# Fitting a nanobody to a fasciclin-like surface

How do you cover a patch of leucine, alanine and phenylalanine without stranding the acidic side chains and backbone groups beside it? Nonpolar surface rewards close packing, while a polar group that loses its water needs a new partner. That was the problem posed by this site on our target, a secreted and surface protein containing fasciclin-like repeats from Flavobacteriaceae.

The target sequence was: MKIKNYVGVAFTAVALFIGQATFAQYDKAEKTIVETAIATEDLSTLVAAVKAADLVDALSSEGPFTVFAPTNTAFEALPEGTVTTLLKPENKSALAGILTYHVVSGDVKAADVLQLIENGNATVETLAGGTLTFWTKDGKAYVQDENENSAEIIMPNVATSNGTVHVINSVLLPKK

The binder, a nanobody of 112 residues, started as: EVQLVESGGGLVQAGGSLRLSCVASGITSPLIRMAWYRQPPGNERDWVATIFGSVTVYADSVKGRFTVSRDNAKNTLYLQMNSLEPEDTATYYCWDFRSRIWGQGTLVTVSS

A model of the two together, with the target as the first chain:
């Protein structure tokens, strides 16, 4: 049952008057991008990377953000030792560059991706300054990095309280 | 409405330093996510650096030489440019990711 009635008493007089309000929650709509990623087993490597780059607070701030979130398998496809090396403290700046390349300011849903493609301007700018390019084939959507490598968007439109997550099957890399 | 005004550009010899400022007006919240870009003569705009919360990221070409900072009390974003090279010659723009507004730019010329 929806449980709007567990209201904090900063509203005691109001709660007694109406007796409502908290609860009815879409679990993902209550959680930030970071909290949603933490709750998702297949994004645990991404969470470790975000923490190592000191990006938790930034990605928890007021949105909207759109995050293209690589799975653990996507990270495993990188050359052996890459993730371990990037997680070292001395590589924090390089790691932050890669992670911010996966972040777009604004709310870009799958429908917006399709609209961008249809309008002939399928490119968005990332927080790391580089761009991502979208394309579709056979009912699937892809995001291409500046090295012309593409990741499939395997789970689009994961809603969060401060933005949208699209789960992807490859790590996106900015141009060297 | 948001407006961004860059200043601090000028002519400098290679190896020199400049500090650019970007004053934001019409902003009702802290400067949380902003960037510096530059446009070399006859070329497209290139990303230089982003500040995102407490984290700064830099293009490889400027890393170690340029530093972004901000003063939220003055609504001002700074770019400290050291060890300038002729390849740094460009019009420098600030960008606000939230409002999607460009500044008008400030020209930096580095002579050899």
């Amino acid at each position: 049952m929806k449980i709007k009635n567990y209201v904090g008493v900063a509203f005691t007089a109001v709660a007694l008057f109406i007796g409502q309000a908290t609860f009815a929650q879409y679990d993902k709509a209550e959680k930030t991008i970071v909290e949603t990623a933490i709750a998702t087993e297949d994004l645990s490597t991404l969470v470790a990377a975000v923490k190592a780059a000191d990006l938790v607070d930034a990605l928890s701030s007021e949105g909207p953000f759109t995050v293209f979130a690589p799975t653990n398998t996507a990270f495993e496809a990188l050359p052996e030792g890459t993730v371990t090396t990037l997680l070292k403290p001395e590589n924090k700046s390089a790691l932050a560059g890669i992670l911010t390349y996966h972040v777009v300011s604004g709310d870009v849903k799958a429908a917006d991706v399709l609209q961008l493609i249809e309008n002939g301007n399928a490119t968005v700018e990332t927080l790391a300054g580089g761009t991502l390019t979208f394309w579709t084939k056979d009912g699937k959507a892809y995001v291409q990095d500046e090295n012309e490598n593409s990741a499939e968007i395997i789970m689009p439109n994961v809603a969060t309280s401060n933005g949208t997550v699209h789960v992807i099957n490859s790590v996106l890399l900015p141009k060297k | 409405e948001v407006q961004l005004v860059e200043s601090g550009g000028g002519l400098v010899q290679a190896g020199g330093s400049l500090r650019l400022s970007c004053v934001a007006s019409g902003i009702t919240s802290p400067l949380i996510r902003m960037a510096w870009y530059r446009q070399p003569p006859g070329n497209e705009r290139d990303w230089v650096a982003t500040i995102f919360g407490s984290v700064t990221v830099y293009a490889d070409s400027v890393k170690g030489r340029f530093t972004v900072s901000r003063d939220n009390a003055k609504n001002t974003l700074y770019l400290q440019m050291n060890s300038l090279e002729p390849e740094d010659t460009a019009t420098y723009y600030c960008w606000d990711f939230r409002s999607r507004i460009w500044g008008q730019g400030t020209l930096v010329t580095v002579s050899s």

Every structure and binding effect here came from computation, and none was measured. Numbering is sequential along each chain, with no antibody scheme applied.

At the start, the binder's CDR2 loop lay against the nonpolar patch, while CDR1 and CDR3 reached the target's E62 and S105. A script chose the edits and applied them to the best design so far, which I'll call the template.

## The nonpolar patch and its neighbours

Trial 1 made two CDR2 edits, F52L and V57I. With these, the binder's predicted hold on the target loosened sharply. In the template, F52 nestled among the target's L55, A58, L59, F65 and L127, while V57 rested on target A96 and G97. The variant could not be placed reliably. Leucine may have filled the ring's space poorly, although the larger isoleucine could also have mattered.

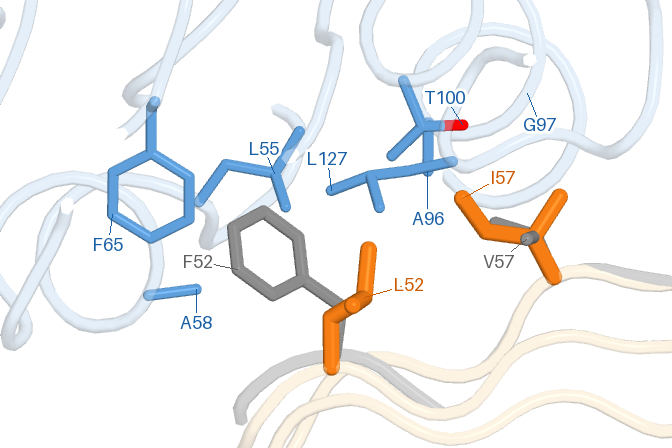
F52L and V57I, laid onto the template's pose, with old side chains gray, new ones orange and target residues, including F65 and A96, blue. Dashes in these pictures mark polar contacts in a single prediction; the text goes by what most predictions agree on, which may be fewer bonds.

Trial 2 paired I32W in CDR1 with F97Y in CDR3. Once both were in the sequence, computed affinity was far lower. The binder's I32 had only grazed target S61, and its F97 had lain against target S105 and L127, with a backbone hydrogen bond to S105. Both edits added bulk, but without a trustworthy bound structure, neither could be singled out.

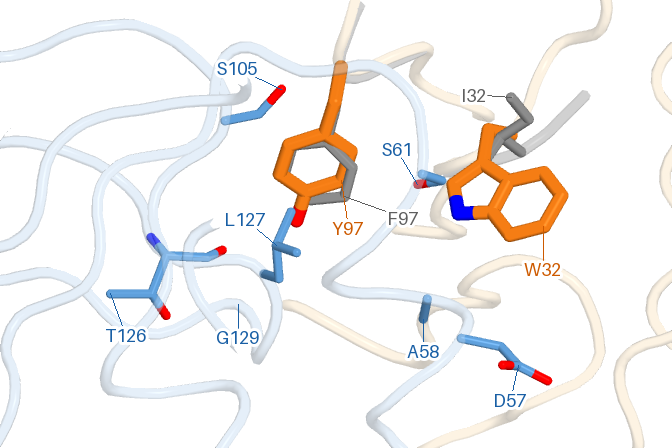
I32W and F97Y, overlaid on the template's pose near target S61, S105 and L127.

In trial 3, when G53N and R100Y were introduced, the predicted verdict was severe impairment. The binder's G53 and R100 had merely brushed target A58 and S105, respectively, and no dependable arrangement emerged for the variant. Such faint contacts didn't explain the loss. One possibility is that CDR2 needed the backbone freedom of glycine.

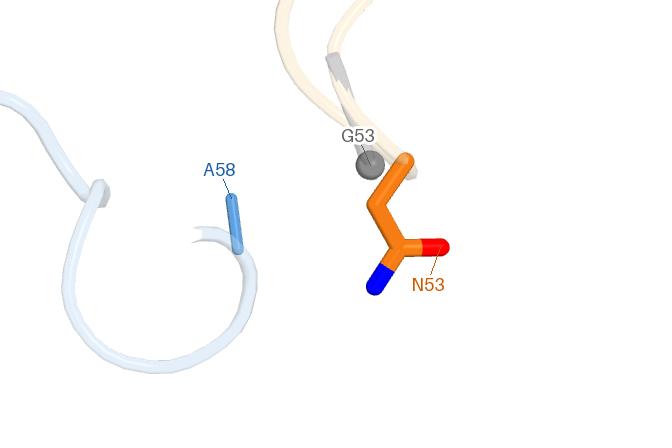
G53N, superimposed on the template's pose beside target A58.

For trial 4's variant, R33Y with V57T, binding was expected to be much weaker than the template's. R33, in the binder's CDR1, had leaned on target F65 and hydrogen-bonded to target S105 and the E62 backbone. Tyrosine replaced that flexible charged chain with a rigid ring, while threonine put a hydroxyl where valine had met target A96 and G97. Either could have hurt, and the new contacts remained uncertain.

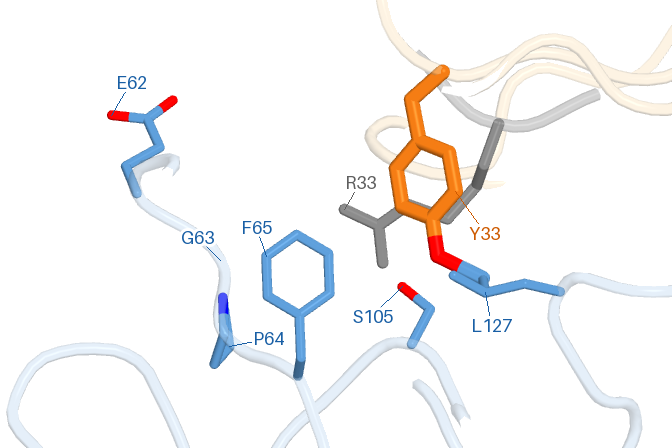
R33Y, with target E62, F65, S105 and L127.

Trial 5 combined F52L with V57F. Basically, the pair pushed modelled binding steeply downward. The binder gave up the ring that met target L55, F65 and their neighbours, gained one at the position facing target A96, and had no convincing placement. An aromatic elsewhere in the loop apparently did not substitute for the original.

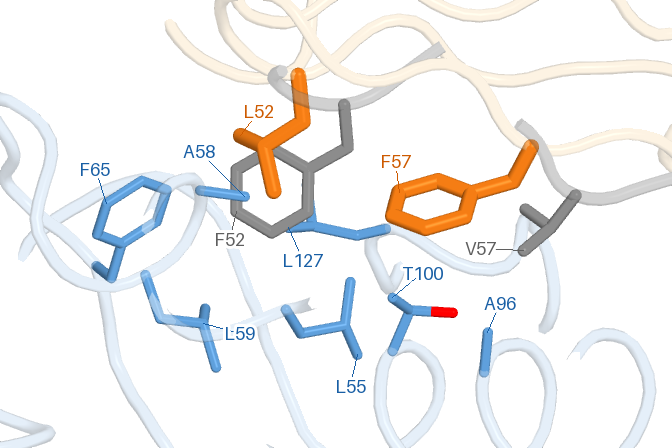
F52L and V57F, with target L55, F65, A96 and T100.

Trial 6 tried F52Y with V57I. Of the two, template and variant, the better predicted binder was the template, by a wide margin. Tyrosine kept the ring but added a hydroxyl at a position surrounded by nonpolar target side chains, and isoleucine added a carbon opposite target A96 and G97. The fit may have been too close for these additions, though no reliable complex was available to show it.

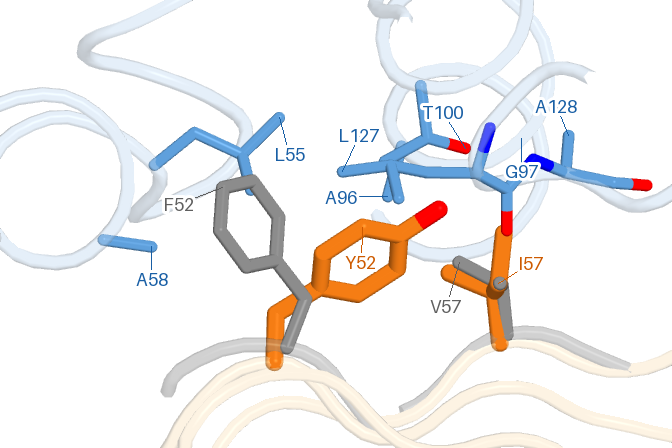
F52Y and V57I, laid onto the template's pose near target L55, A58, A96 and G97.

## CDR1, CDR3 and the polar edge

Trial 7 brought S29R in CDR1 and R100K in CDR3. With them, the binder's predicted hold tightened. Neither serine nor arginine at binder position 29 touched the target consistently, and lysine lost the faint contact that R100 had made with target S105. The added positive charge might have suited the site's acidic residues, but the contacts offered no explanation. Both edits entered the template.

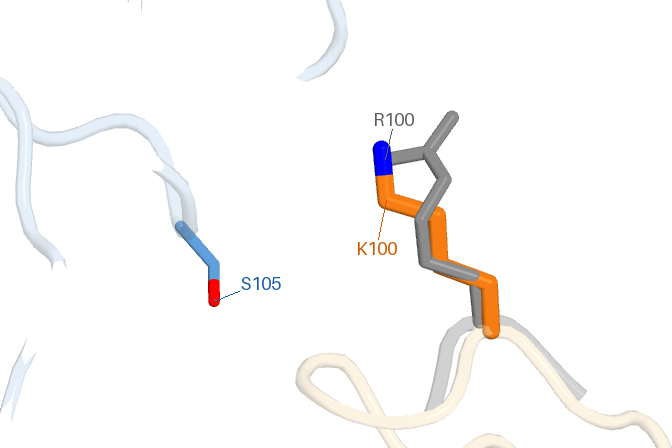
R100K, beside target S105.

Trial 8 joined R33A to F97Y. Once these were in the sequence, computed affinity was far higher. In the template, R33 had hydrogen-bonded to target S105 and the backbone of E62, G63 and P64, and had touched target F65. Alanine gave all that up and settled against target L127. The binder's Y97 also met L127, and made a backbone hydrogen bond to target S105, where this template's phenylalanine had only packed.

Elsewhere, the binder's R29 gained a salt bridge to target E62, its I32 closed onto target S61, and its V57 reached target T100. Perhaps removing a long side chain that is costly to dehydrate let the surfaces sit closer. The gain belonged to the pair, however, and both edits were carried forward.

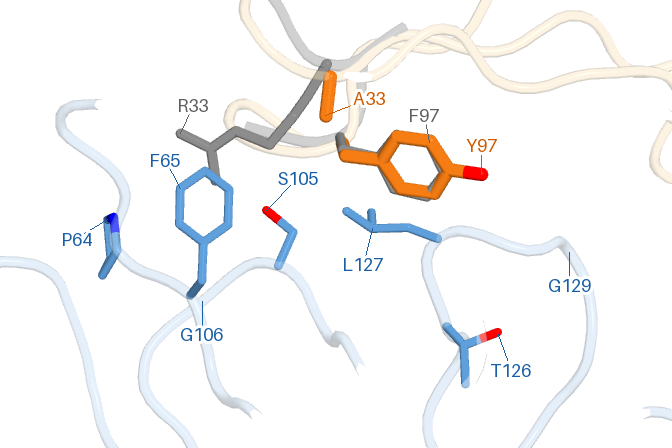
R33A and F97Y, with target P64, F65, S105 and L127.

In trial 9, when R29Y and Y97F were introduced, the predicted verdict was improvement. The binder's Y29 lost the salt bridge to target E62 and found no lasting contact. Its restored F97 kept the backbone hydrogen bond and packed against both target S105 and L127. That packing may have helped, though the edits weren't tested separately, and the salt bridge appeared dispensable. This variant became the template, with A33 and K100 retained.

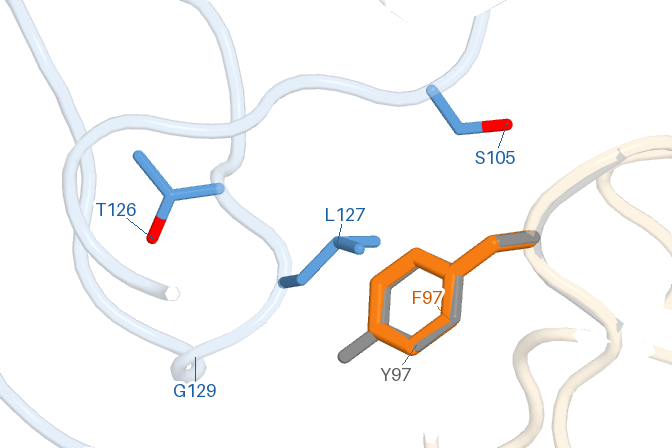
Y97F, with target S105, T126, L127 and G129.

## The surfaces around target A58 and L127

For trial 10's variant, I32R with F52G, binding was expected to be far weaker than the template's. Arginine put a charge where the binder's I32 had rested on target S61, and glycine removed the whole side chain that had bridged target L55, F65 and L127. No credible binding geometry remained. An emptied hydrophobic contact was a plausible cause, with the arginine's share unknown.

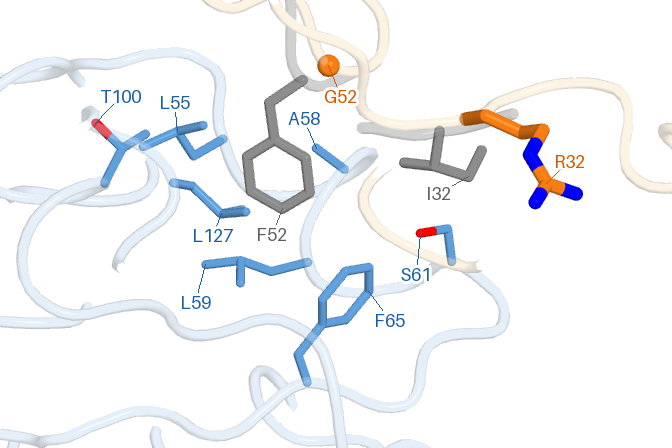
I32R and F52G, overlaid on the template's pose near target L55, S61, F65 and L127.

Trial 11 made G53S and F97L. Basically, these drove predicted binding a long way down. The binder's S53 now pressed on target A58, which glycine had hardly reached. Its L97 still met target S105 and L127 but lacked the backbone hydrogen bond, and its V57 lost contact with target G97. That more distant loss suggested that the binder had shifted in its seat.

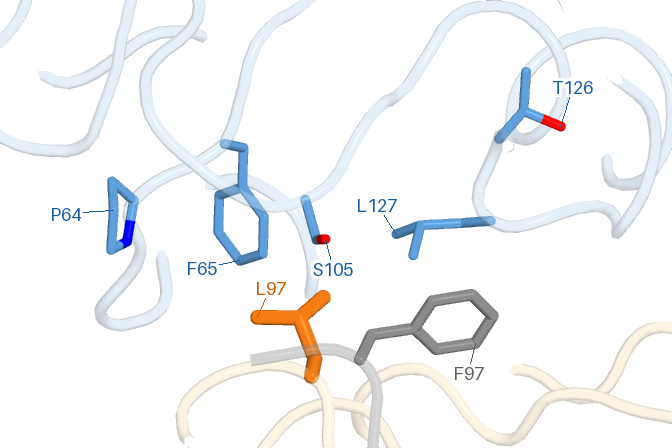
F97L, with target P64, F65, S105 and L127.

Trial 12 changed adjacent CDR3 residues, with F97R and R98K. Between template and variant, the prediction strongly favored the template. There, R98 formed a salt bridge with target E62 and a hydrogen bond to the target's G63 backbone. Lysine kept the charge without arginine's spread of hydrogen-bond donors, while R97 replaced the ring against target L127 with a charged chain. Both were plausible costs, but the variant's position was unresolved.

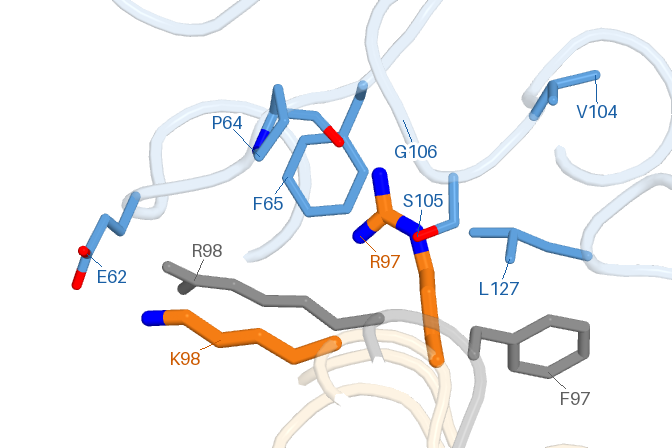
F97R and R98K, superimposed on the template's pose near target E62, S105 and L127.

Trial 13 used G53L and F97I. With these, the modelled hold loosened greatly. Leucine added bulk where the binder's glycine had skimmed target A58, and branched isoleucine replaced the flat ring against target S105 and L127. The new contacts couldn't be established, but hydrophobicity alone seemed insufficient without a matching shape.

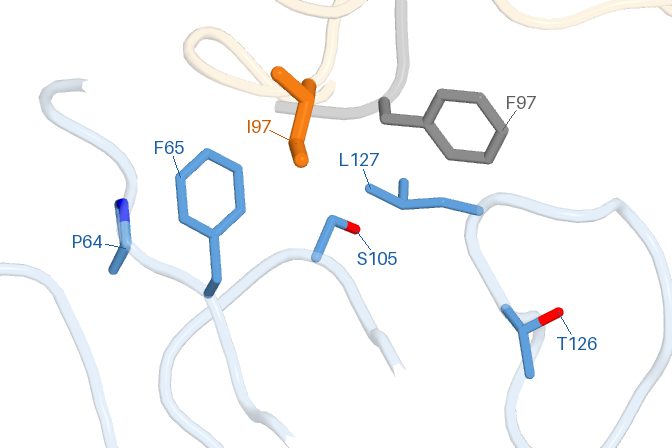
F97I, with target F65, S105, T126 and L127.

Trial 14 put T50I and F52S into CDR2. Once they were in, predicted affinity was much lower. The binder's T50 had both touched target L127 and hydrogen-bonded to its backbone, a bond that isoleucine's side chain cannot make. Serine offered little of the nonpolar surface of the binder's F52. Either loss could have explained why the variant found no well-defined seat.

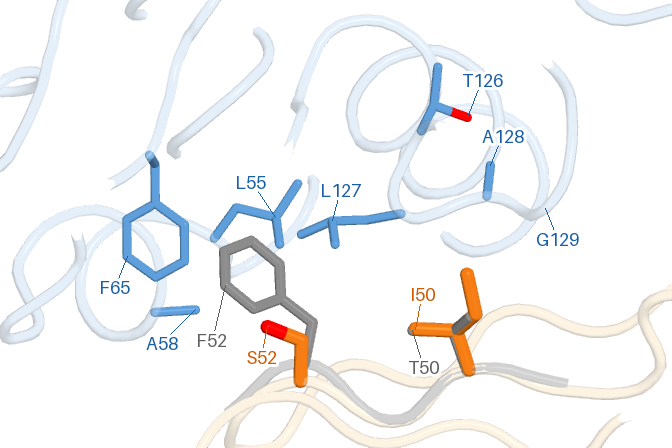
T50I and F52S, laid onto the template's pose near target L55, F65 and L127.

In trial 15, when F52Y and G53K were introduced, the computed verdict was heavy impairment. Yet the binder's Y52 kept phenylalanine's partners and added a hydrogen bond to the target's A58 backbone. Its K53 lay along target D57 and A58, forming a salt bridge with D57 and a hydrogen bond with target S61. Meanwhile, binder V57 lost target G97. The new polar contacts may not have repaid the cost of shedding water or adjusting the loop.

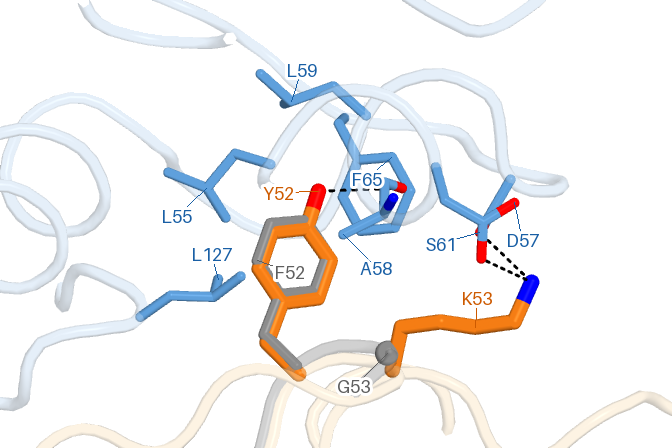
F52Y and G53K, with target D57, A58, S61 and F65.

For trial 16's variant, F97E with R98Y, binding was expected to fall far below the template's. Glutamate put an acid where the binder's ring had covered target L127, and tyrosine removed the positive partner of target E62. With no reliable model of this complex, we can only infer that a more negative CDR3 suited this partly nonpolar, partly acidic surface poorly.

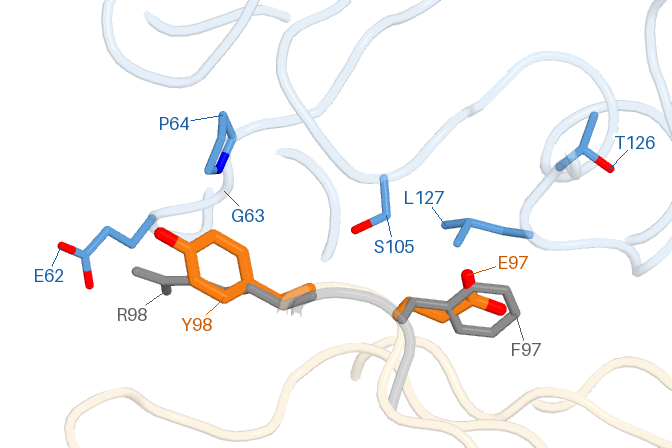
F97E and R98Y, with target E62, G63, S105 and L127.

Trial 17 paired G53Y with V57Q. Basically, they sent predicted binding sharply downward. The binder's Y53 spread over target D57, A58 and S61. Its Q57 kept valine's contacts with target A96 and G97 and added hydrogen bonds to the target backbone at S93 and G97. However, binder V55 came away from target D54, hinting that the larger side chains had disturbed how CDR2 lay.

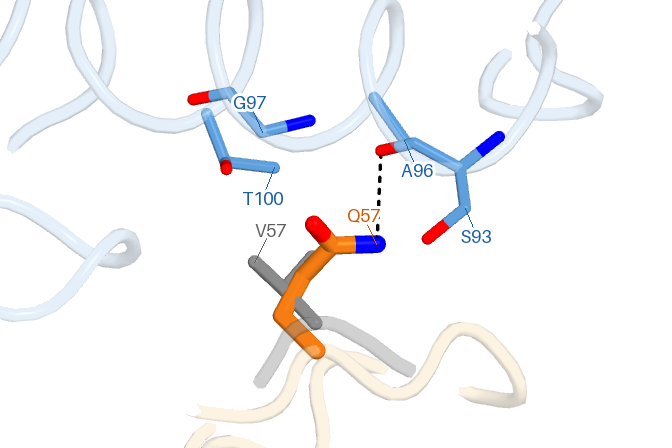
V57Q, with target S93, A96, G97 and T100.

## The interface as a whole

The best design came from trial 9 and was predicted to bind far better than the start, with a confidently modelled interface. Its net edits were S29Y, R33A and R100K.

Its sequence was: EVQLVESGGGLVQAGGSLRLSCVASGITYPLIAMAWYRQPPGNERDWVATIFGSVTVYADSVKGRFTVSRDNAKNTLYLQMNSLEPEDTATYYCWDFRSKIWGQGTLVTVSS

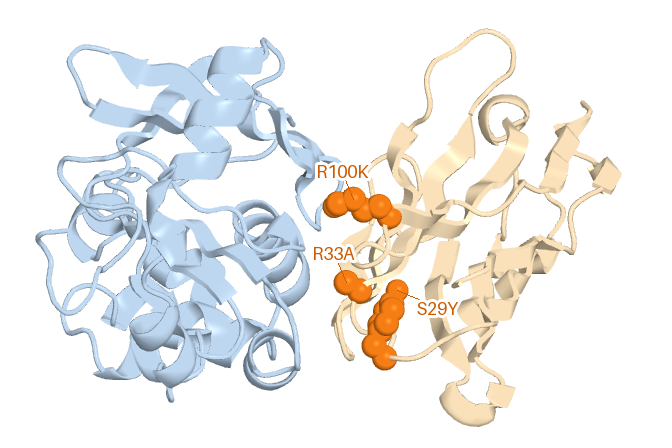
The final complex, with the target pale blue, the binder pale orange and the side chains changed by S29Y, R33A and R100K as orange spheres.

So what did this target want? The predictions favored phenylalanine at binder position 52, on the nonpolar patch, and an aromatic at 97, against target S105 and L127, where tyrosine also served. Around target L127 they favored the binder's small A33 and hydrogen-bonding T50, with framework W47 covering target A128 and G129. The binder's I32, V55 and V57 supplied compact packing at the margins, and its R98 paired with target E62.

The predictions disfavored every variant that replaced the binder's F52, G53, V57 or R98, or made its position 97 nonaromatic, although paired edits left individual blame uncertain. Extra hydrogen bonds and salt bridges did not guarantee a predicted gain. What fared best kept the aromatic rings, flanked them with small residues, and left the salt bridge at the polar edge.